The target is a STAS/SEC14 domain-containing protein from Tamlana.

Target sequence: MIKALDLEIGTVKIYKSHLIVEINEGETITEVSNNILIDIADAYYPIKPFVYITNRVNSYAVNPEVYAKTSKIPNLAGFSVVSTSNLSINNAEVEKLFINKPFEIFTDLNEAIIWAENIVTKYNKII

Starting nanobody, numbered sequentially along the chain: DVQLQASGGGSVQAGGSLRLSCVASQNISSLIFMGWYRQVPGSQRERVALISDDSTQIAGSVEGRFTISRDNAKNSIYLQMNNLKPEDSAVYYCRAAKRREYWGQGTQVTVSS

Here is the predicted structure of the unmutated complex.
């Protein structure tokens, strides 16, 4: 872990090739709050590919407009959702349709981390 | 809360230079990042530059002409703007992130042809 950031909306843990975001209970992710997360990613991964992992330990809402902007991040190699909630997993399956990047859903954070490492390795070989 | 005071705007001829300053009310090494953004009326705010402890970013549209820097002792960041063009005319805003984002009031930059 390179850095842990404590935001009003949740926590962000920065690793070499992935970041793990945990959003607080009852939040709504809007364009404004998503822009903070994008800017953090750009500050830590300005050139290198990375994977965005959202660890959904809490219930929160996402304004669907944010997914179009997420899909346009050049260095985003993949997006992953980690949840054990059937509702959250079902929501993630719908969200997957709007994100034009490699996207996977896991019930175990360690599996998502392993996937992230593989995706970044694959991304680097293509480029 | 973080309070931000931006200054250094003004009017210049094309090809000229300006240096913007932004003073933060807290130790800037405790912030996640600071940056400069600009906005033309009727448009969305555009990121110009970011600076953190670890790195800097400059937008492609101003790369080679603008430089961002920081002075921790003065709790300040700066935007050195060289070879200014009329399309650089905008209100420039300072931004900081800690637990949330904070914005300064902005400073007007006007570049005449």
């Amino acid at each position: 872990m390179i850095k842990a950031l404590d935001l009003e909306i949740g926590t962000v843990k920065i690793y070499k090739s992935h970041l793990i975001v945990e959003i607080n209970e009852g939040e709504t992710i809007t364009e404004v709050s998503n822009n903070i997360l994008i800017d953090i990613a750009d500050a830590y991964y300005p050139i290198k590919p990375f994977v965005y992992i959202t660890n959904r330990v809490n219930s929160y809402a996402v304004n669907p407009e944010v997914y179009a902007k997420t899909s346009k991040i050049p260095n985003l190699a993949g997006f992953s959702v980690v949840s054990t909630s059937n509702l959250s997993i079902n929501n993630a399956e719908v969200e997957k349709l709007f994100i034009n990047k490699p996207f996977e859903i896991f019930t175990d954070l360690n599996e998502a981390i392993i996937w992230a490492e593989n995706i970044v390795t694959k991304y680097n070989k293509i480029i | 809360d973080v309070q931000l005071q931006a200054s250094g705007g003004g009017s210049v001829q094309a090809g000229g230079s300006l240096r913007l300053s932004c003073v933060a009310s807290q130790n800037i090494s405790s912030l996640i990042f600071m940056g400069w953004y600009r906005q033309v009326p009727g448009s969305q705010r555009e990121r110009v530059a970011l600076i953190s402890d670890d790195s800097t970013q400059i937008a492609g549209s101003v790369e080679g002409r603008f430089t961002i820097s920081r002075d921790n002792a003065k709790n300040s960041i700066y935007l050195q703007m060289n070879n200014l063009k009329p399309e650089d005319s905008a209100v420039y805003y300072c931004r900081a992130a800690k637990r949330r984002e904070y914005w300064g009031q902005g400073t007007q930059v006007t570049v005449s042809s």

Every structure and every shift in binding described here is a computational prediction, unconfirmed by measurement.

Q: What effect does I32L have on how well the binder recognises the target?

A: Predicted recognition suffers. In the starting design, Ile32 of the binder's CDR1 loop rests against the target's Leu5. Leucine is just as greasy but branches at a different carbon, so shape may matter here. The variant cannot be placed reliably on the target, which leaves that idea untested. The starting design remains the current lead.

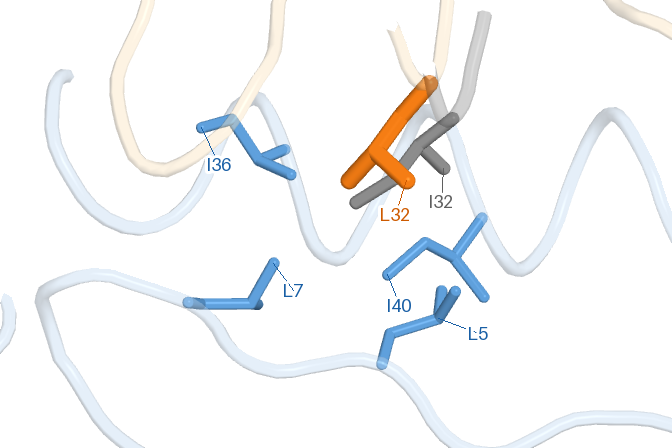
I32L, with the old side chain in gray, the new one in orange, and the target's Leu5, Leu7, Ile36 and Ile40 in blue. Dashes in these pictures mark polar contacts in a single prediction; the text goes by what most predictions agree on, which may be fewer bonds.

Q: Does the S55W variant outperform the current lead at binding?

A: No, it is predicted to underperform. Ser55 in CDR2 forms a hydrogen bond with the backbone of the target's Ala43. No trustworthy binding arrangement emerges with tryptophan, whose large rings may be hard to accommodate so near the target's main chain. Serine stays.

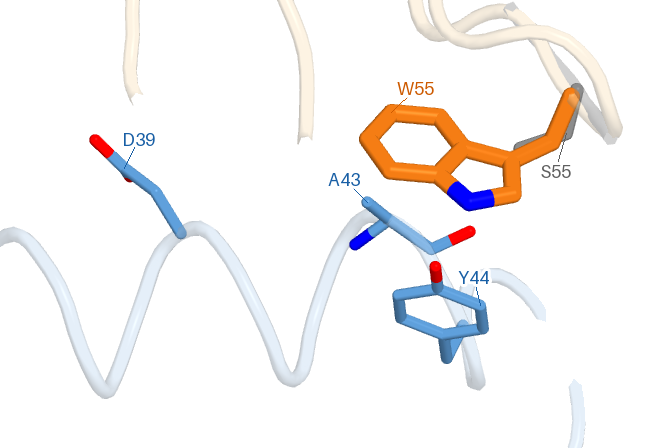
S55W laid onto the earlier design's pose, beside the target's Asp39, Ala43 and Tyr44.

Q: How does R100K alter the interaction between binder and target?

A: The computed interaction is diminished. Arg100 in CDR3 lies against the target's Glu8 and forms a salt bridge with it. Lysine keeps the positive charge, so arginine's reach or its broad, flat tip may also count, although the variant's own contacts are too uncertain to read. The change is dropped.

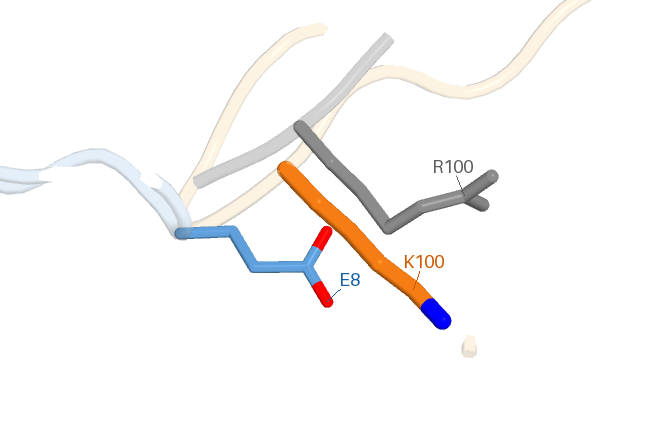
R100K next to the target's Glu8.

Q: Does the D54V variant still hold onto the target as well as before?

A: Yes, and it is predicted to hold on far better. Asp54 in CDR2 only grazes the target's Tyr44, whereas valine settles against it. The binder's neighbouring Ser55 also gains contact with the target's Pro46. A small hydrophobic side chain probably suits the aromatic ring better, and shedding a negative charge may help on this acidic surface. The D54V variant becomes the current lead.

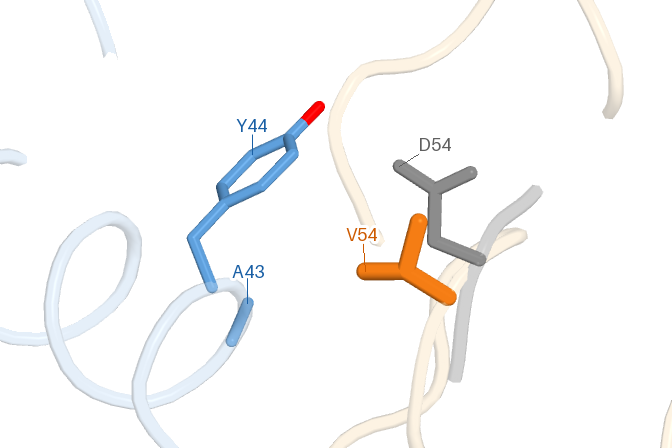
D54V with the target's Ala43 and Tyr44.

Q: Could R99E cost the binder some of its grip on the target?

A: Yes, the modelled grip loosens sharply. Arg99 in CDR3 forms a salt bridge with the target's Asp6 and lies along its Leu7 and Glu8. Glutamate still touches Glu8 and keeps the backbone-to-backbone hydrogen bond with it, but loses Asp6 and Leu7 and brings like charges close together.

Elsewhere, the binder's Gln57 loses its hydrogen bond to the backbone of the target's Asp42, while the binder's Phe33 and Ser52 gain contacts with the target's Ala43. Those gains apparently fall short, and arginine stays.

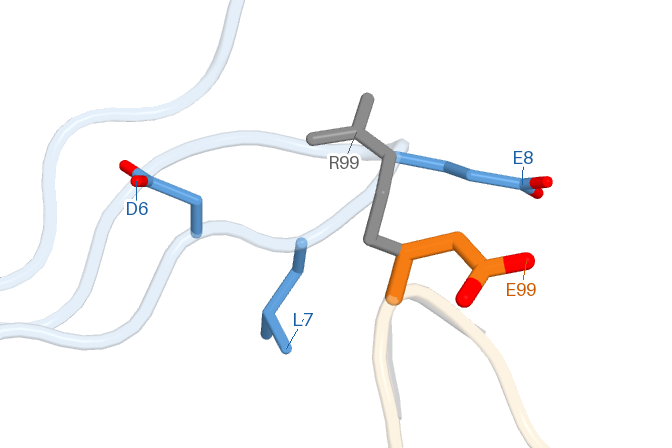
R99E alongside the target's Asp6, Leu7 and Glu8.

Q: What does R99N do to the binder's recognition of the target?

A: Predicted recognition suffers badly. Asparagine preserves the contact and backbone hydrogen bond with the target's Glu8 without introducing a negative charge, yet it too gives up Asp6 and Leu7. This suggests that repulsion is not the whole story in the previous step, and that arginine's own contacts matter. The current lead stands.

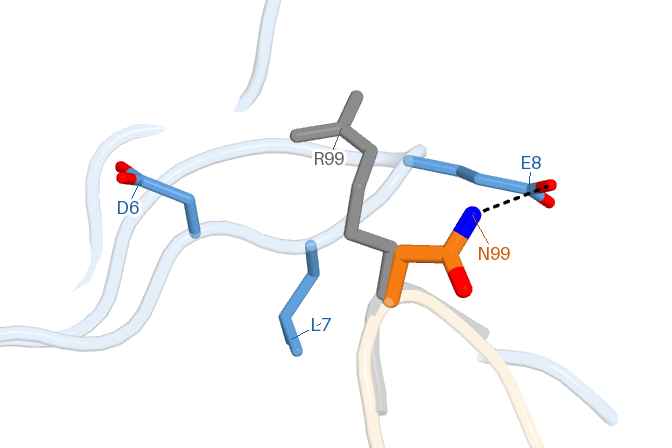
R99N with the target's Asp6, Leu7 and Glu8.

Q: Does the F33H variant bind better than the current lead?

A: No, it is predicted to underperform by a wide margin. Phe33 in CDR1 sits against Asp39 and Ile40 on a target helix. Histidine offers a smaller, more polar ring that may cover this patch poorly, though the variant yields no dependable structure of the complex to check. Phenylalanine is kept.

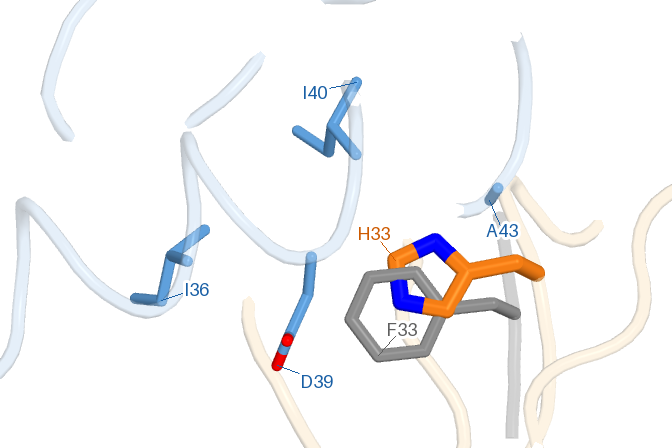
F33H facing the target's Ile36, Asp39, Ile40 and Ala43.

Q: How does Q57H affect the interaction with the target?

A: The predicted interaction is diminished. Gln57 in CDR2 hydrogen-bonds to the backbone of the target's Asp42 and leans on its Pro46. Histidine gives these up and simply rests against Asp42. New contacts appear from the binder's Ile32 to the target's Tyr44, and from the binder's Phe33 and Ser52 to the target's Ala43, but glutamine's flexible amide seems to be worth more. The change is set aside.

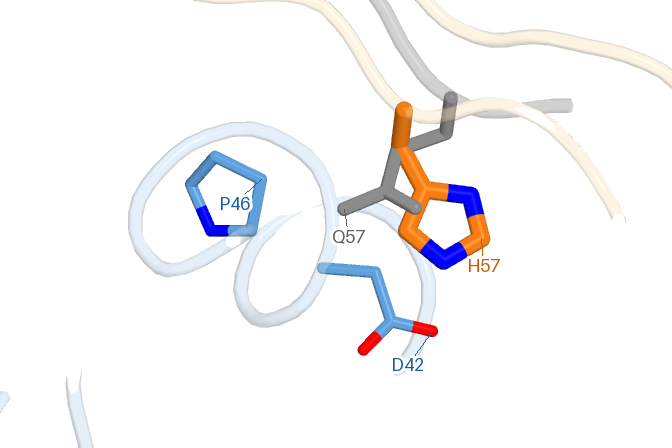
Q57H near the target's Asp42 and Pro46.

Q: Does the R99M variant hold onto the target as well as the current lead does?

A: No, it is expected to hold on much less well. Methionine resembles the long stem of arginine but has no charge to pair with the target's Asp6. Its contacts cannot be assigned with confidence, but the result fits the other replacements here, all of which remove the positive charge. The binder keeps Arg99.

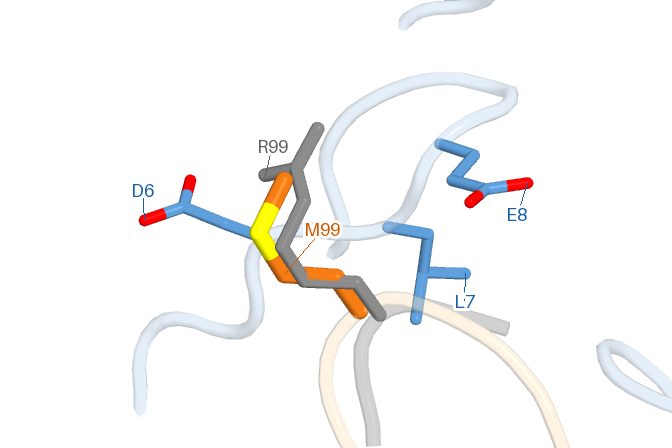
R99M beside the target's Asp6, Leu7 and Glu8.

Q: Could A97V cost the binder some of its grip?

A: No, the predicted grip tightens. Ala97 in CDR3 sits against the target's Ile36, while the larger valine only brushes it. The binder's Arg47 and Ser55 also lose their close packing with the target's Asp42 and Pro46, respectively. These contacts do not explain the gain. The current lead now carries D54V/A97V.

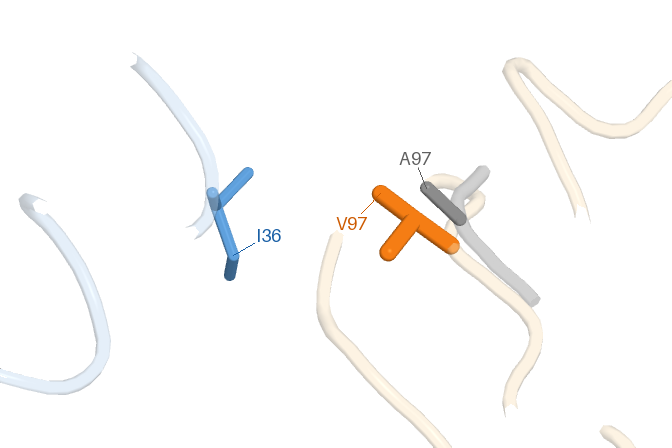
A97V next to the target's Ile36.

Q: What is the effect of F33R on recognition of the target?

A: Recognition suffers greatly in the prediction. Arginine forms salt bridges with the target's Asp39 and Asp42, hydrogen-bonds to the Asp39 backbone and touches Ala43, but it abandons phenylalanine's contact with Ile40. Meanwhile, Asp39 loses its hydrogen bond with Tyr37 and its salt bridge with Arg47, both in the binder's framework. The new charge seems to compete for an acid that already has good partners, and it is not carried forward.

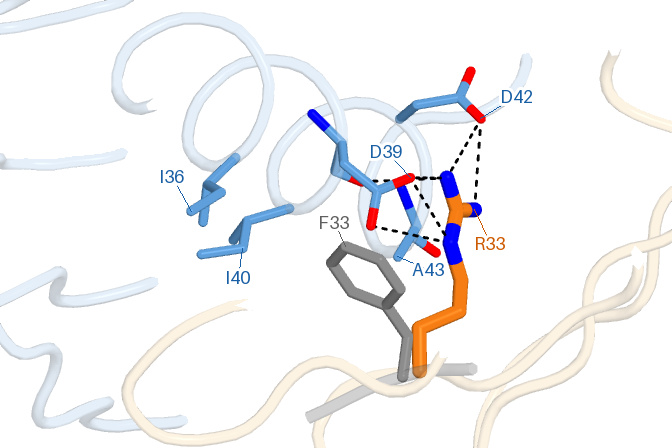
F33R among the target's Ile36, Asp39, Ile40, Asp42 and Ala43.

Q: Does the L50M variant outperform the current lead?

A: Yes, it comes out ahead in predicted binding. Leu50 in CDR2 touches the target's Asp39, and methionine extends that contact across Asp42 and Ala43. Its flexible, unbranched chain probably follows the helix surface more closely. Farther away, the binder's Arg99 gains a hydrogen bond to the backbone of the target's Leu7. The current lead becomes L50M/D54V/A97V.

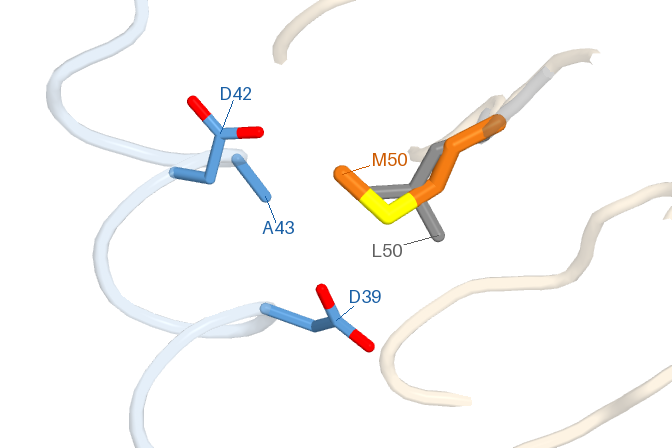
L50M with the target's Asp39, Asp42 and Ala43.

Q: How does Q57W alter the interaction between the two proteins?

A: The computed interaction is greatly diminished. In the current lead, Gln57 lies against the target's Asp42 and hydrogen-bonds to its backbone, whereas tryptophan hardly meets that residue. The binder's Arg47 and Ser55 regain their earlier packing, and its Asp53 finds a salt bridge with the target's Lys3. As with histidine, losing the backbone bond plausibly outweighs gains elsewhere. Glutamine stays.

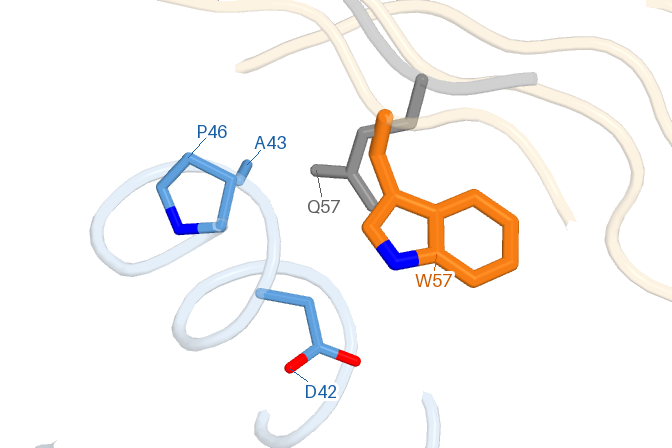
Q57W near the target's Asp42, Ala43 and Pro46.

Q: Does the F33K variant still hold onto the target as well as before?

A: No, its predicted hold is far weaker. Lysine pairs with the target's Asp39 and Asp42 but loses the contact with Ile40. The binder's Arg47 no longer bridges to either acid, and its Tyr37 loses the hydrogen bond to Asp39. As with arginine, the new salt bridges appear to come at the expense of an existing network. The current lead is unchanged.

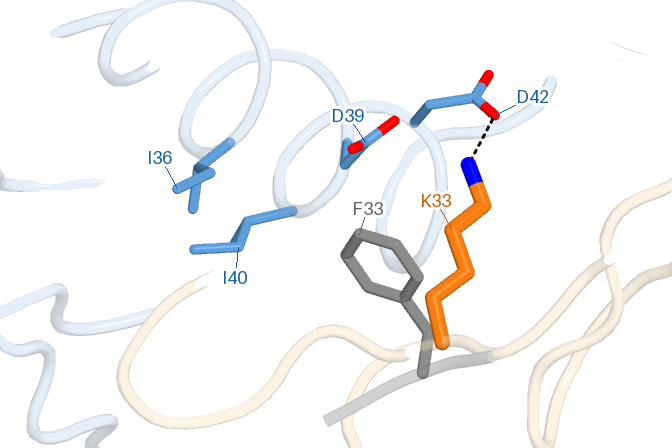
F33K facing the target's Ile36, Asp39, Ile40 and Asp42.

Q: Could S55N cost the binder some of its grip on the target?

A: Yes, the modelled grip loosens. Asparagine keeps serine's hydrogen bond to the backbone of the target's Ala43. However, the binder's Tyr37 loses its bond to the target's Asp39, and the binder's Met50 slips off the target's Asp42. Together with S55W, this hints that a larger side chain here disturbs how the binder sits. Serine is retained.

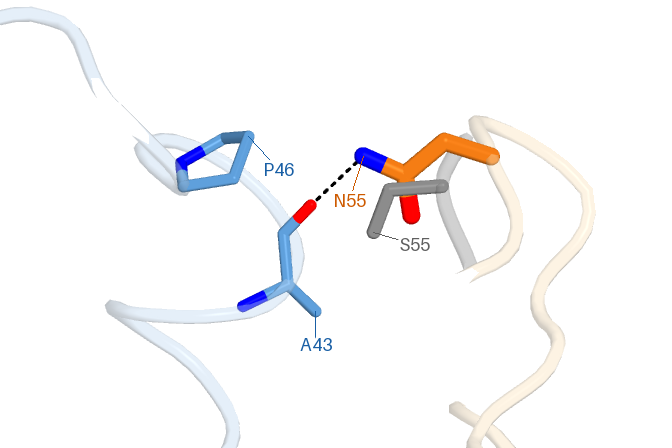
S55N beside the target's Ala43 and Pro46.

Q: How does M50W affect the binder's recognition of the target?

A: Predicted recognition suffers. Tryptophan covers the target's Asp39, Asp42 and Ala43, as methionine does. The binder's Gln57 gains a hydrogen bond to Asp42, but its Tyr37 loses the one to Asp39. The rigid rings may unsettle that pairing without reaching any new target residue. Methionine stays.

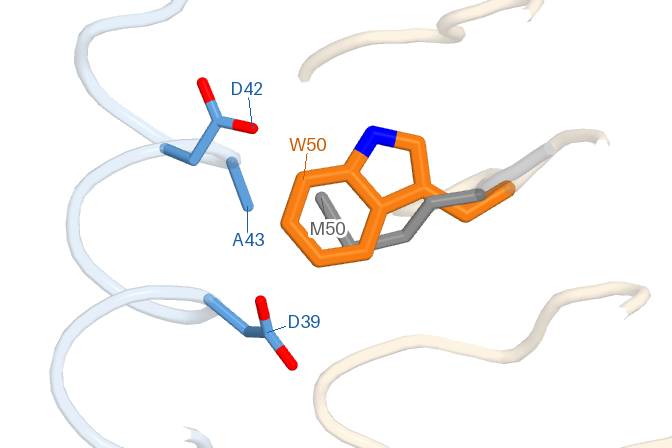
M50W with the target's Asp39, Asp42 and Ala43.

Q: Does the F33L variant outperform the current lead at binding?

A: No, they are predicted to perform alike. Leucine rests on the target's Asp39 and Ile40 just as phenylalanine does. Set beside the histidine, arginine and lysine results, this suggests that the position needs hydrophobic bulk and can do without an aromatic ring. The current lead keeps Phe33.

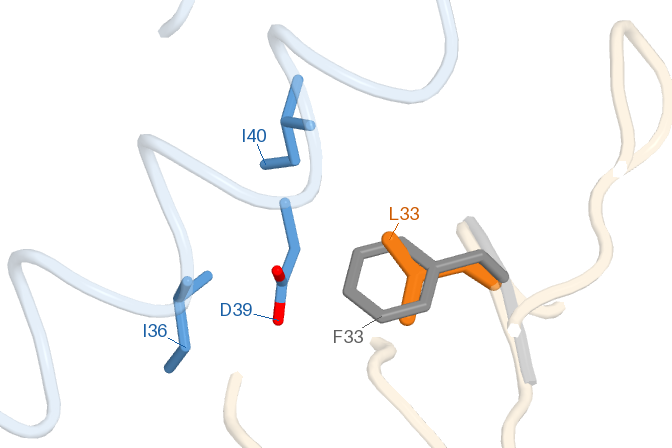
F33L alongside the target's Ile36, Asp39 and Ile40.

Q: How does E101Q alter the interaction between binder and target?

A: It leaves the predicted interaction essentially unaltered. Glu101 in CDR3 lies against the target's Val32 and Ile36, and the similarly shaped glutamine keeps only the Ile36 contact. Both partners are nonpolar, which may be why removing the charge makes so little difference. The change is not adopted.

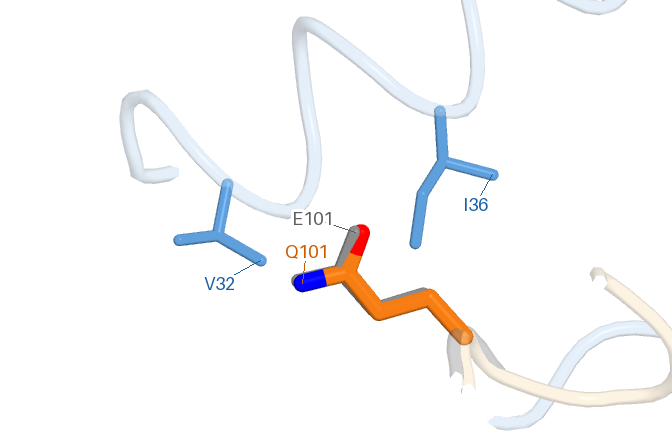
E101Q next to the target's Val32 and Ile36.

The best design overall is L50M/D54V/A97V. Its interface is modelled with confidence, and it is predicted to bind far better than the starting nanobody.

Final sequence: DVQLQASGGGSVQAGGSLRLSCVASQNISSLIFMGWYRQVPGSQRERVAMISDVSTQIAGSVEGRFTISRDNAKNSIYLQMNNLKPEDSAVYYCRAVKRREYWGQGTQVTVSS

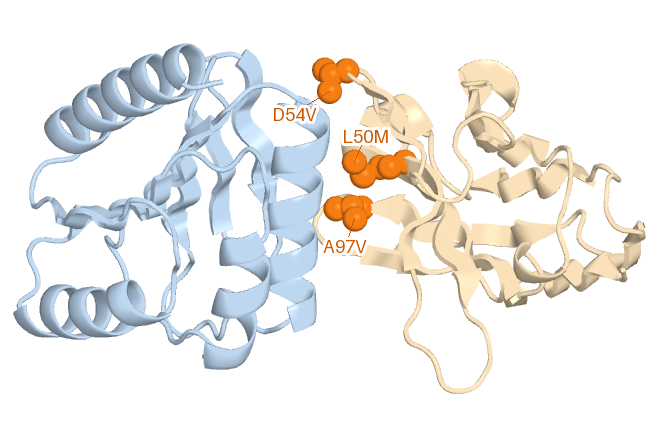
The whole final complex, with the target in pale blue, the binder in pale orange, and the L50M/D54V/A97V side chains as orange spheres.

So what does this target want from a binder? Along its stretch from Asp6 to Glu8, the predictions favor arginine at binder positions 99 and 100. Acidic or neutral replacements at 99 are very costly, and even lysine falls short at 100.

On the target helix bearing Asp39 and Asp42, they favor keeping the binder's polar network intact: a hydrogen bond from Tyr37 and salt bridges from Arg47 and Arg95. The surrounding binder positions do best with hydrophobic side chains, namely phenylalanine or leucine at 33, flexible methionine at 50, and valine at 54 against the target's Tyr44. Isoleucine is preferred to leucine at 32, and valine to alanine at 97, though the reasons are unclear. The binder's small Ser55 and flexible Gln57 supply hydrogen bonds to the target's backbone.

The predictions argue against tryptophan at binder positions 50, 55 and 57, aspartate at 54, and polar or positive side chains at 33. Even on an acidic target, a new salt bridge can be a poor trade if it displaces partners that are already well placed.